Interviewer: The target is a DUF2384 domain-containing protein from Persicirhabdus sediminis, or possibly one domain of it: MSSATLQQGLAFTLVENIKQKLACTDQEMASALGISLSTYARLKRTPNSSISQISSEKIYRILSAINTAYQTFDSEEDAELWLKYPSAELAGIPAHILLHEPGTTKVIQELRKIQQGVFA

The starting binder is a nanobody: QVKLQESGGGLVQPGESLTLSCAVSVRVSFPASLGWYRQAPGKQREMVASIKFYGKTDYLDSVKGRFTVSRDNTKNTVKLQMNSLKPEDTAIYYCNARYSLKSGSADYWGQGTQVTVSS

Predicted structure:
């Protein structure tokens, strides 16, 4: 019982919250988790569903980038705005780029440059 | 290096209008507030108008209803429409780009353009 409980992954409701923050599609989020769209749909319609430990590790990586954005800008609104608008430096939308490596790392690196005042 | 270039200043009569324009050479696809400050002789620089990347504006109370700020993110420009100008609007007007970071604000300034409203 305790071992099975400790191996339970993140709640699917967290995944949906992240998808909403990033304004991405079910297909994009499923790809980010390393699961099929049909598996994603099943998790979505299942009450109290959880994702695997492997998928949870991918969510933690994605959250690291989102949290870095929150640590960079004065408000969560500005951070989410930055994530959802095209970036010339990243050649794309950070919210889409951060879903997969090496894109997650590139988004974090760009945020670190901003924190250091690279525009000054 | 961020560069801001103002244009559109000049000498006008009270009640007339001017449009200031600012070309921004920064990589402008990130959220920043753009805006206009002014400085009259012997006075401190003051914020006149600002506009966030997504369009939210803020104005100095004495210019509300007379001045309108706008930005075009695709052309990297910000404009200030100044209507019903008064002698107290006489100042050097500066374009500004501001990033509000947890570590503090980063500000970039243009060289300024003179607006003179005859008394």
């Amino acid at each position: 019982m305790s071992s099975a409980t400790l191996q339970q992954g993140l709640a699917f409701t967290l995944v949906e919250n992240i998808k909403q923050k990033l304004a991405c599609t079910d297909q994009e989020m499923a790809s980010a988790l390393g699961i099929s769209l049909s598996t994603y749909a099943r998790l979505k319609r299942t009450p109290n569903s959880s994702i695997s430990q492997i998928s949870s590790e991918k969510i933690y990586r994605i959250l690291s980038a989102i949290n870095t954005a929150y640590q960079t800008f004065d408000s969560e609104e500005d951070a989410e705005l930055w994530l959802k608008y095209p970036s010339a430096e990243l050649a794309g939308i950070p919210a889409h780029i951060l879903l997969h490596e090496p894109g997650t790392t590139k988004v974090i690196q760009e945020l670190r440059k901003i924190q250091q005042g690279v525009f000054a | 290096q961020v560069k801001l270039q103002e244009s559109g200043g000049g000498l006008v009569q009270p009640g007339e209008s001017l449009t200031l324009s600012c070309a921004v050479s920064v990589r402008v696809s990130f959220p920043a507030s753009l805006g206009w400050y002014r400085q009259a002789p012997g006075k401190q620089r003051e914020m006149v108008a600002s506009i966030k990347f997504y369009g939210k504006t803020d104005y100095l109370d004495s210019v509300k209803g007379r001045f309108t700020v706008s930005r075009d993110n695709t052309k990297n420009t910000v404009k200030l429409q100044m209507n019903s100008l008064k002698p107290e609007d006489t100042a050097i007007y500066y374009c500004n780009a501001r990033y509000s970071l947890k570590s503090g604000s980063a500000d970039y300034w243009g060289q300024g353009t003179q607006v003179t409203v005859s008394s």

Where do they meet?

Designer: On a mostly helical surface. Numbering each chain sequentially, the binder's Phe30 in CDR1 lies against the target's Trp82. CDR2 meets target residues Glu77, Asp78, Leu81 and Tyr85, while CDR3 runs along the target's Gln71 to Asp74 and reaches Ile114. Every structure and outcome here is computed, with no binding measurements behind it.

Interviewer: The first trial is F53Y, in CDR2, where the phenylalanine rests on the target's Tyr85. What happens?

Designer: It is expected to make little difference, so the starting design remains the running best. The pose shifts and the binder's Tyr99 reaches the target's Phe119, but Tyr53 still lies on Tyr85. The hydroxyl apparently adds little.

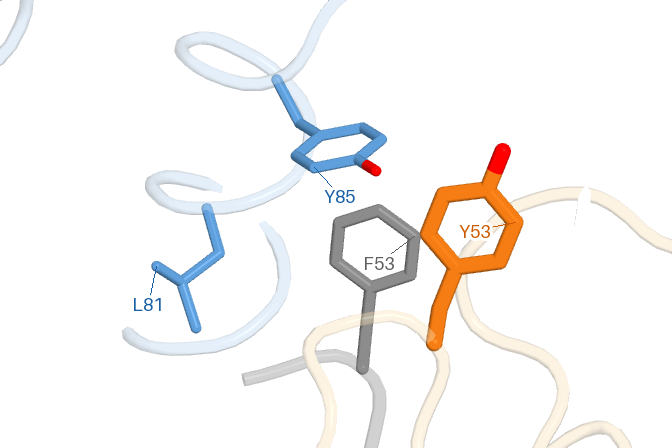
F53Y near the target's Leu81 and Tyr85, with the old side chain gray, the new one orange and target residues blue. Dashes in these pictures mark polar contacts in a single prediction; only those that persist from model to model count as bonds in the text.

Interviewer: What about Y108F in CDR3? That tyrosine only grazes the target's Gly117.

Designer: No real change is expected. Phenylalanine brushes the target's Val118 instead, and so light a contact probably makes the hydroxyl unimportant.

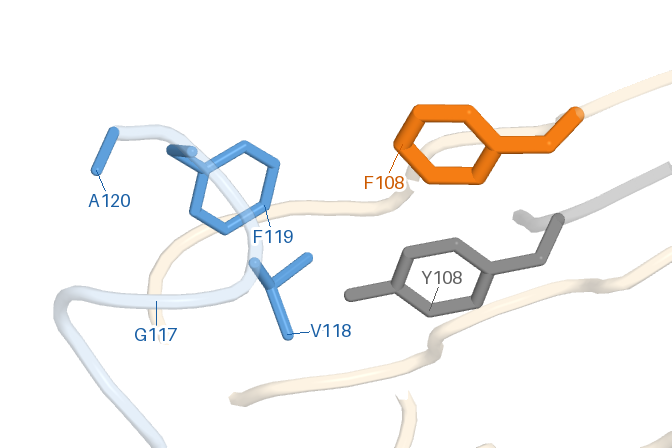
Y108F beside target residues Gly117 to Ala120.

Interviewer: And F53L, replacing the ring that sits on the target's Tyr85?

Designer: That should neither help nor hurt. Leucine keeps the contact, suggesting that a ring is unnecessary. The binder's Lys56 gains a salt bridge to the target's Glu77, and its Lys102 a hydrogen bond to the backbone of the target's Asp74, without a net benefit.

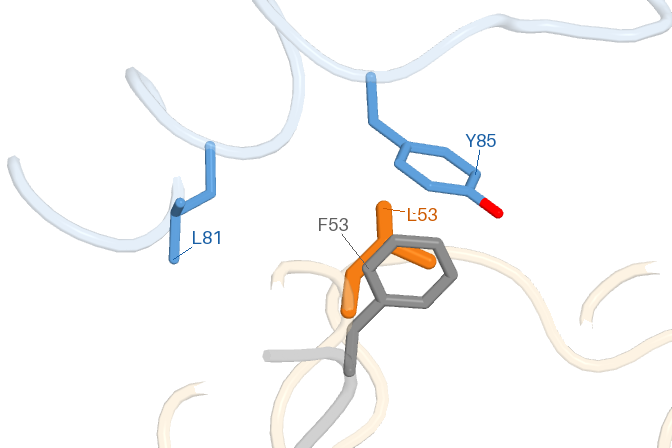
F53L with the target's Leu81 and Tyr85.

Interviewer: Y108R puts a charge where tyrosine skims the target's Gly117. How does it fare?

Designer: The prediction stays about level. Arginine hydrogen-bonds to the backbone of the target's Phe119, and the binder's Tyr99 and Ala106 settle against that residue. These additions bring no evident advantage, so Tyr108 stays.

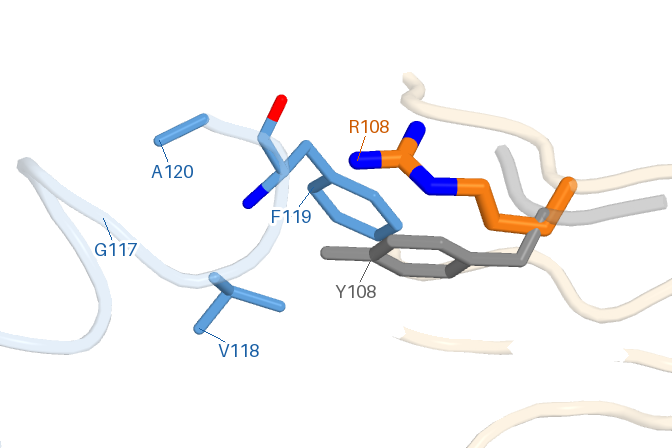
Y108R alongside target residues Gly117 to Ala120.

Interviewer: P31G changes a CDR1 proline with no lasting target contact. What follows?

Designer: It is expected to hurt. No reliable pose emerges, so there are no contacts to interpret. Proline restricts the backbone and glycine frees it, so the loop may lose a useful shape.

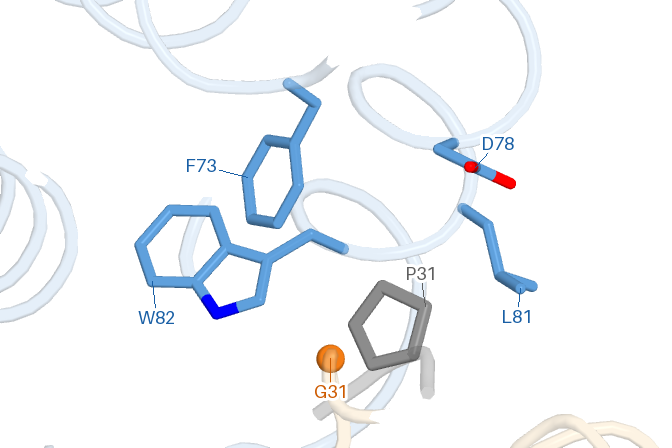
P31G near the target's Phe73, Asp78, Leu81 and Trp82.

Interviewer: S29D/G55D adds acids to CDR1 and CDR2, replacing residues that make no consistent contact. What is the result?

Designer: The pair is expected to help greatly and becomes the running best. The pose shifts, and Asp55 takes over from the binder's Phe53 on the target's Tyr85, adding a hydrogen bond. The binder's Arg27 forms a salt bridge with the target's Glu110, and its Phe30 lies on the target's Ile114 and Val118. Asp29 itself sits near Glu110, where like charges should repel. The new arrangement plausibly outweighs that, but neither mutation can be credited alone.

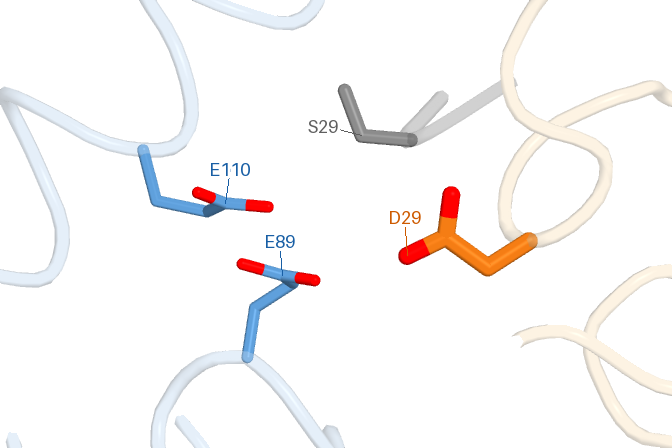
S29D near the target's Glu89 and Glu110, with the old binder laid onto the new pose.

Interviewer: Then R27N? This CDR1 arginine lies against the target's Glu89 and pairs with Glu110.

Designer: Expect it to hurt badly. Asparagine holds no steady contact, the binder's Phe30 leaves the target's Ile114 and Val118, and its Asp55 stops packing on the target's Tyr85. The cost probably reflects this wider loosening, beyond the salt bridge itself.

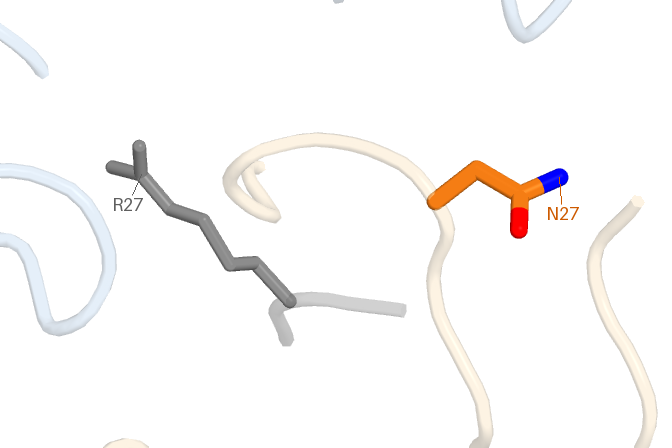
R27N with the old binder laid onto the new pose and no target residue close enough to draw.

Interviewer: In CDR3, Lys102 touches the target's Gln71 and Thr72 and hydrogen-bonds to the backbone of Thr72 and Asp74. What does K102Y do?

Designer: It is expected to hurt. Tyrosine keeps the Gln71 and Thr72 contacts but loses the bond to Asp74. The binder's Ser100 also loses its backbone bond there, and its Leu101 leaves the target's Thr72 and Ile114. A rigid ring may disturb the loop where a flexible lysine fits.

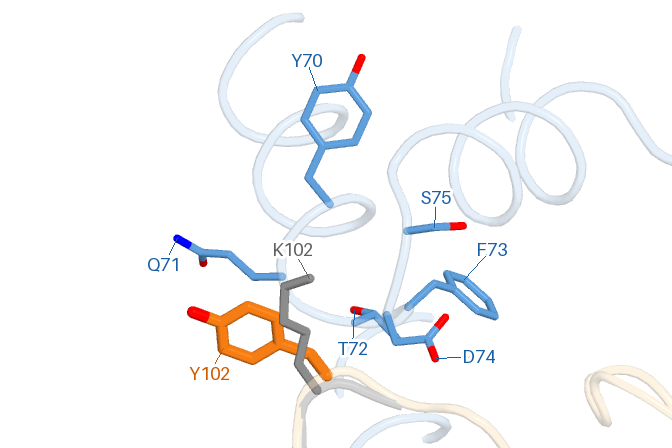
K102Y beside target residues Tyr70 to Ser75.

Interviewer: How about R27S/F53D? The arginine meets the target's Glu89 and Glu110, and the phenylalanine now lies on its Asp78, Leu81 and Trp82.

Designer: Together they are expected to be roughly neutral and are not kept. Ser27 just grazes Glu89, and Asp53 touches Leu81 but faces the like charge of Asp78. The binder's Asp55 loses the target's Tyr85. Meanwhile, the binder's Asp29 escapes Glu110 and bonds to the backbone of the target's Ala88, and its Phe30 and Pro31 meet the target's Phe73. Those gains may offset the losses, so the salt bridge seems replaceable.

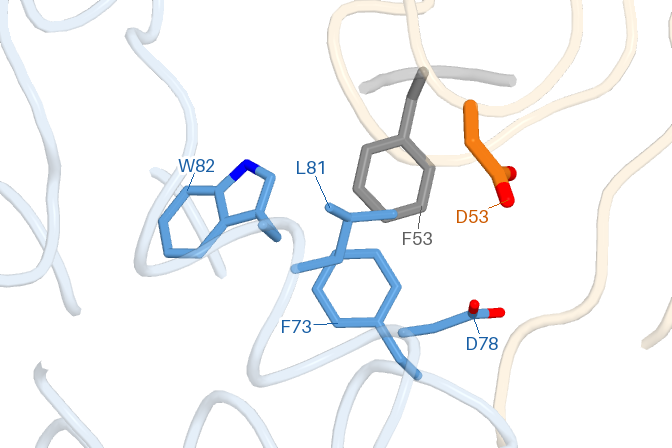
F53D among the target's Phe73, Asp78, Leu81 and Trp82.

Interviewer: L101G removes a CDR3 side chain touching the target's Thr72, Phe73 and Ile114. What is predicted?

Designer: It is expected to hurt severely, and the binder finds no dependable pose. Leucine likely anchors the loop on this largely hydrophobic patch, whereas glycine leaves it uncovered and adds flexibility.

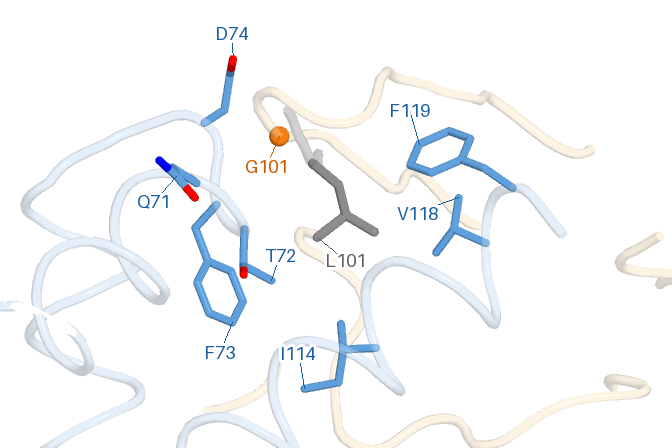
L101G with target residues including Thr72, Phe73 and Ile114.

Interviewer: And Y99V, where the CDR3 tyrosine rests on the target's Val118?

Designer: Essentially no effect is expected, so tyrosine stays. Valine still reaches Val118, suggesting that a smaller hydrophobic group suffices. The binder's Gln1 adds a backbone bond to Val118, and its Phe30 touches the target's Gly117.

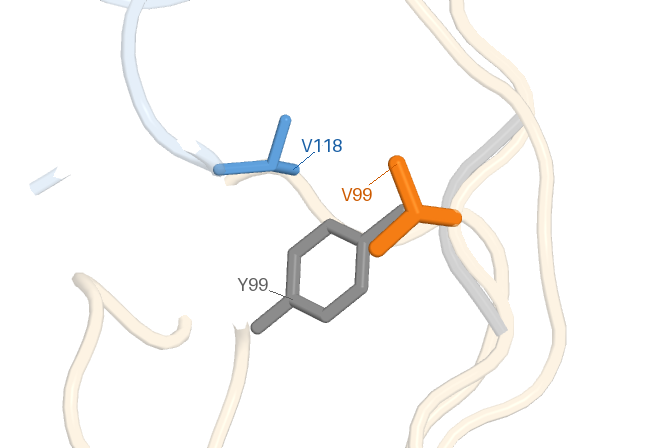
Y99V next to the target's Val118.

Interviewer: Ser100 in CDR3 lies against the target's Asp74, and their backbones hydrogen-bond. What comes of S100R?

Designer: This mutation is expected to help, and it joins the running best. Arginine preserves the backbone bond. A positive charge could suit the nearby acid, but no salt bridge appears, so the contacts leave the gain unexplained.

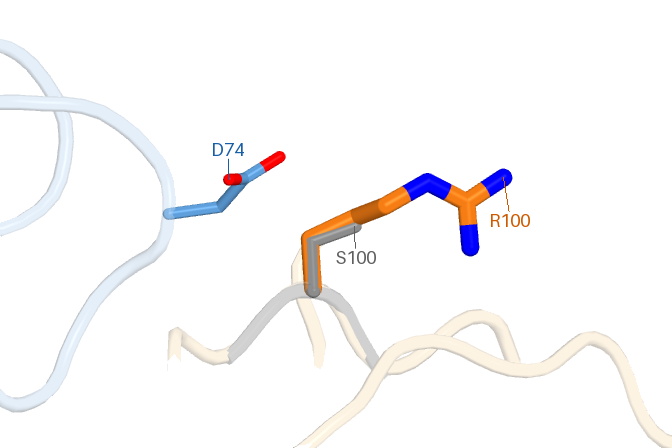
S100R beside the target's Asp74.

Interviewer: What of V28G, at a CDR1 valine with no stable target contact?

Designer: It is expected to hurt a great deal. Glycine only brushes the target's Glu89 and Glu110. The binder's Phe30 loses the target's Val118, and its Ser103 loses a bond to the backbone of the target's Gln115. Valine may support the loop shape that positions other residues.

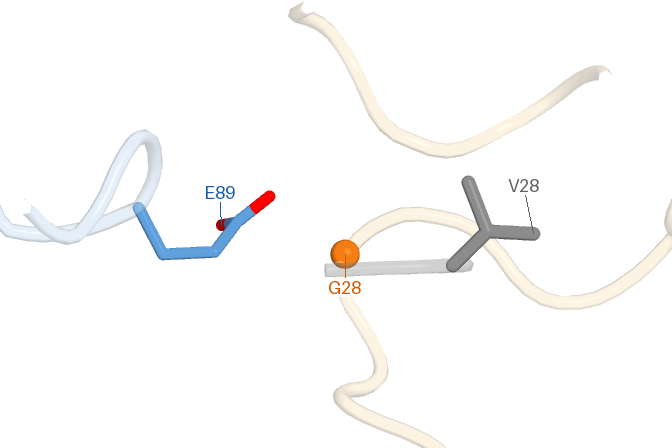
V28G near the target's Glu89, with the old binder laid onto the new pose.

Interviewer: Next is D55P/Y99W. The aspartate touches and hydrogen-bonds to the target's Tyr85, and the tyrosine sits on its Val118. How does that go?

Designer: The combination is expected to hurt sharply. Both replacements touch the same partners, but proline lacks the hydrogen bond, and the binder's Tyr108 loses its contact with Val118. The missing bond, a constrained backbone or tryptophan's bulk could each contribute, and this trial cannot separate them.

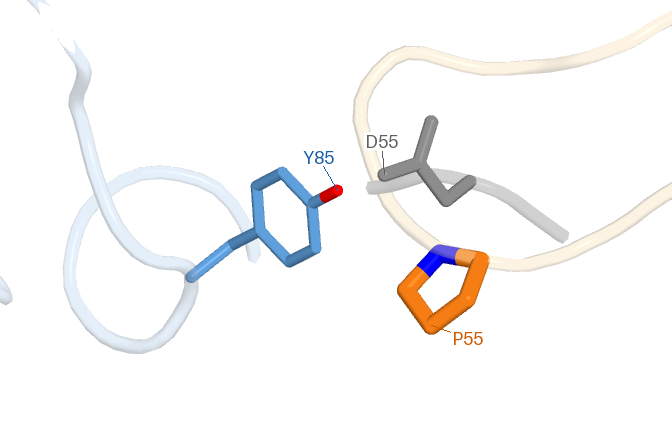
D55P against the target's Tyr85.

Interviewer: In CDR3, Ser105 lightly touches the target's Asp74 and Phe119. What about S105F?

Designer: Phenylalanine is expected to hurt. It presses against Asp74 rather than pairing with Phe119, and a nonpolar ring is probably a poor neighbour for a carboxylate that prefers water or hydrogen bonds.

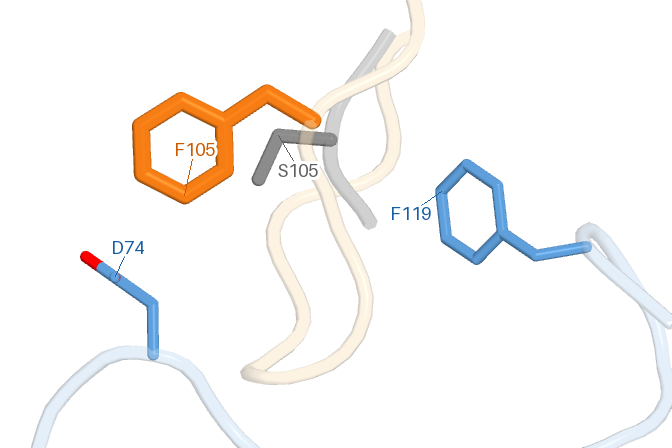
S105F with the target's Asp74 and Phe119.

Interviewer: And G104V next door, where glycine hardly reaches the target's Phe119?

Designer: It is expected to help, giving a new running best. Valine nestles against the target's Val118 and Phe119, probably covering hydrophobic surface that glycine leaves exposed.

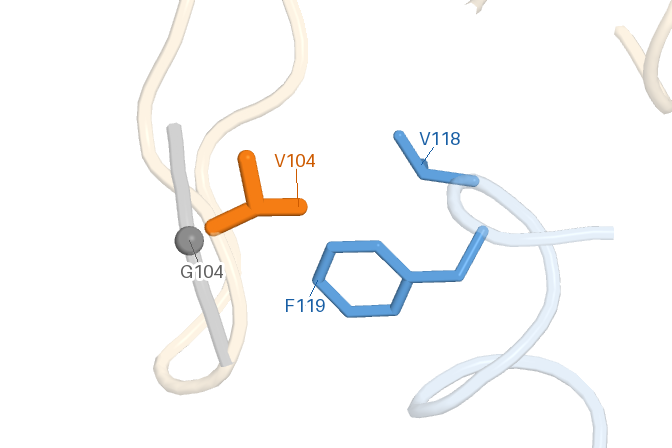
G104V with the target's Val118 and Phe119.

Interviewer: D29T/D55A removes two acids, one near the target's Glu89 and Glu110, the other bonded to its Tyr85. What happens?

Designer: The pair is expected to hurt heavily. Thr29 makes no steady contact, and Ala55 touches Tyr85 without the hydrogen bond. The pose shifts, breaking the binder's Arg27 salt bridge and taking its Phe30 off the target's Gly117 and Val118, although its Lys102 gains packing on the target's Phe73 and Asp74. One or both acids probably support the favored pose despite the apparent repulsion.

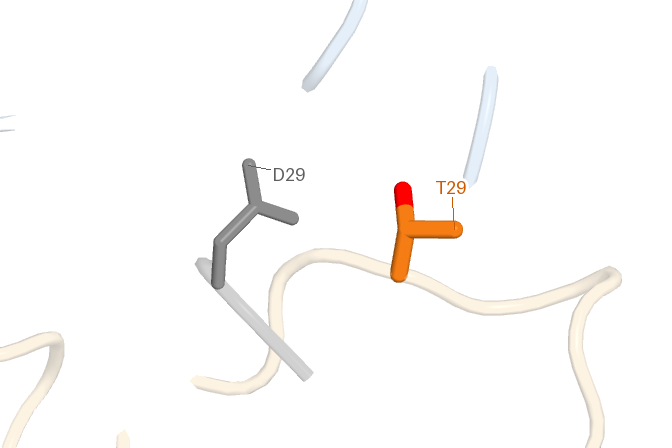
D29T with the old binder laid onto the new pose and no target residue near enough to draw.

Interviewer: What about Y99W alone, replacing the tyrosine on the target's Val118?

Designer: By itself it is expected to hurt. Tryptophan keeps that contact, but the binder's Tyr108 loses Val118 again, and its Phe30 leaves the target's Gly117. Since valine is tolerated here, the larger ring likely crowds its neighbours.

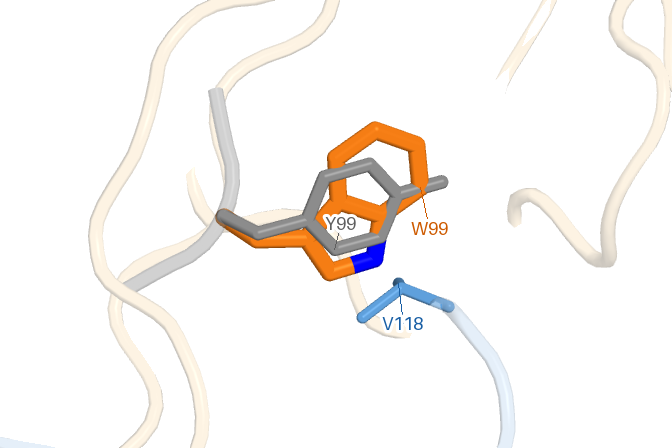
Y99W beside the target's Val118.

Interviewer: Which design comes out best overall?

Designer: The one carrying S29D/G55D/S100R/G104V, predicted to be far better than the start, with a confidently modelled interface: QVKLQESGGGLVQPGESLTLSCAVSVRVDFPASLGWYRQAPGKQREMVASIKFYDKTDYLDSVKGRFTVSRDNTKNTVKLQMNSLKPEDTAIYYCNARYRLKSVSADYWGQGTQVTVSS

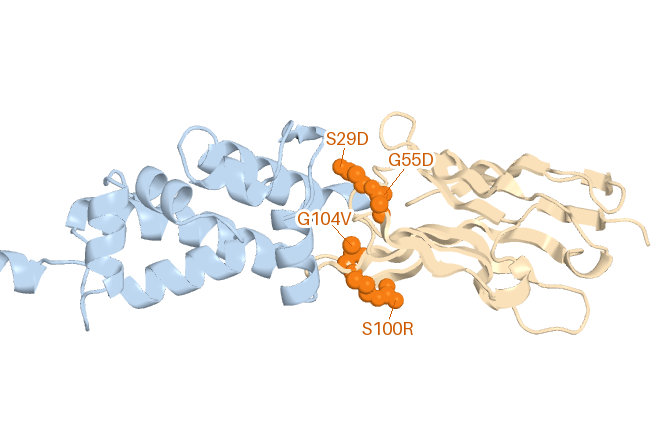
The whole final complex, with the target pale blue, the binder pale orange and side chains that differ from the start as orange spheres.

Interviewer: So what does this target want from a binder?

Designer: The predictions favor hydrophobic cover on two neighbouring patches. The binder's Leu101 sits on the target's Thr72, Phe73 and Ile114, while its Phe30, Tyr99 and Val104 gather around the target's Val118. Along the target's Thr72 to Asp74, they favor backbone hydrogen bonds from CDR3, with arginine at binder position 100, lysine at 102 and a small polar serine at 105.

They also favor the binder's Asp29 and Asp55 together, in a pose where Asp55 bonds to the target's Tyr85 and the binder's Arg27 pairs with the target's Glu110, though another arrangement does about as well. Binder positions 53 and 108 appear tolerant, at least in the starting pose.

The changes to avoid in the binder are glycine at 28, 31 or 101, asparagine at 27, tryptophan at 99, and the aromatic replacements at 102 and 105. Even residues with no steady target contact may be holding a loop in place.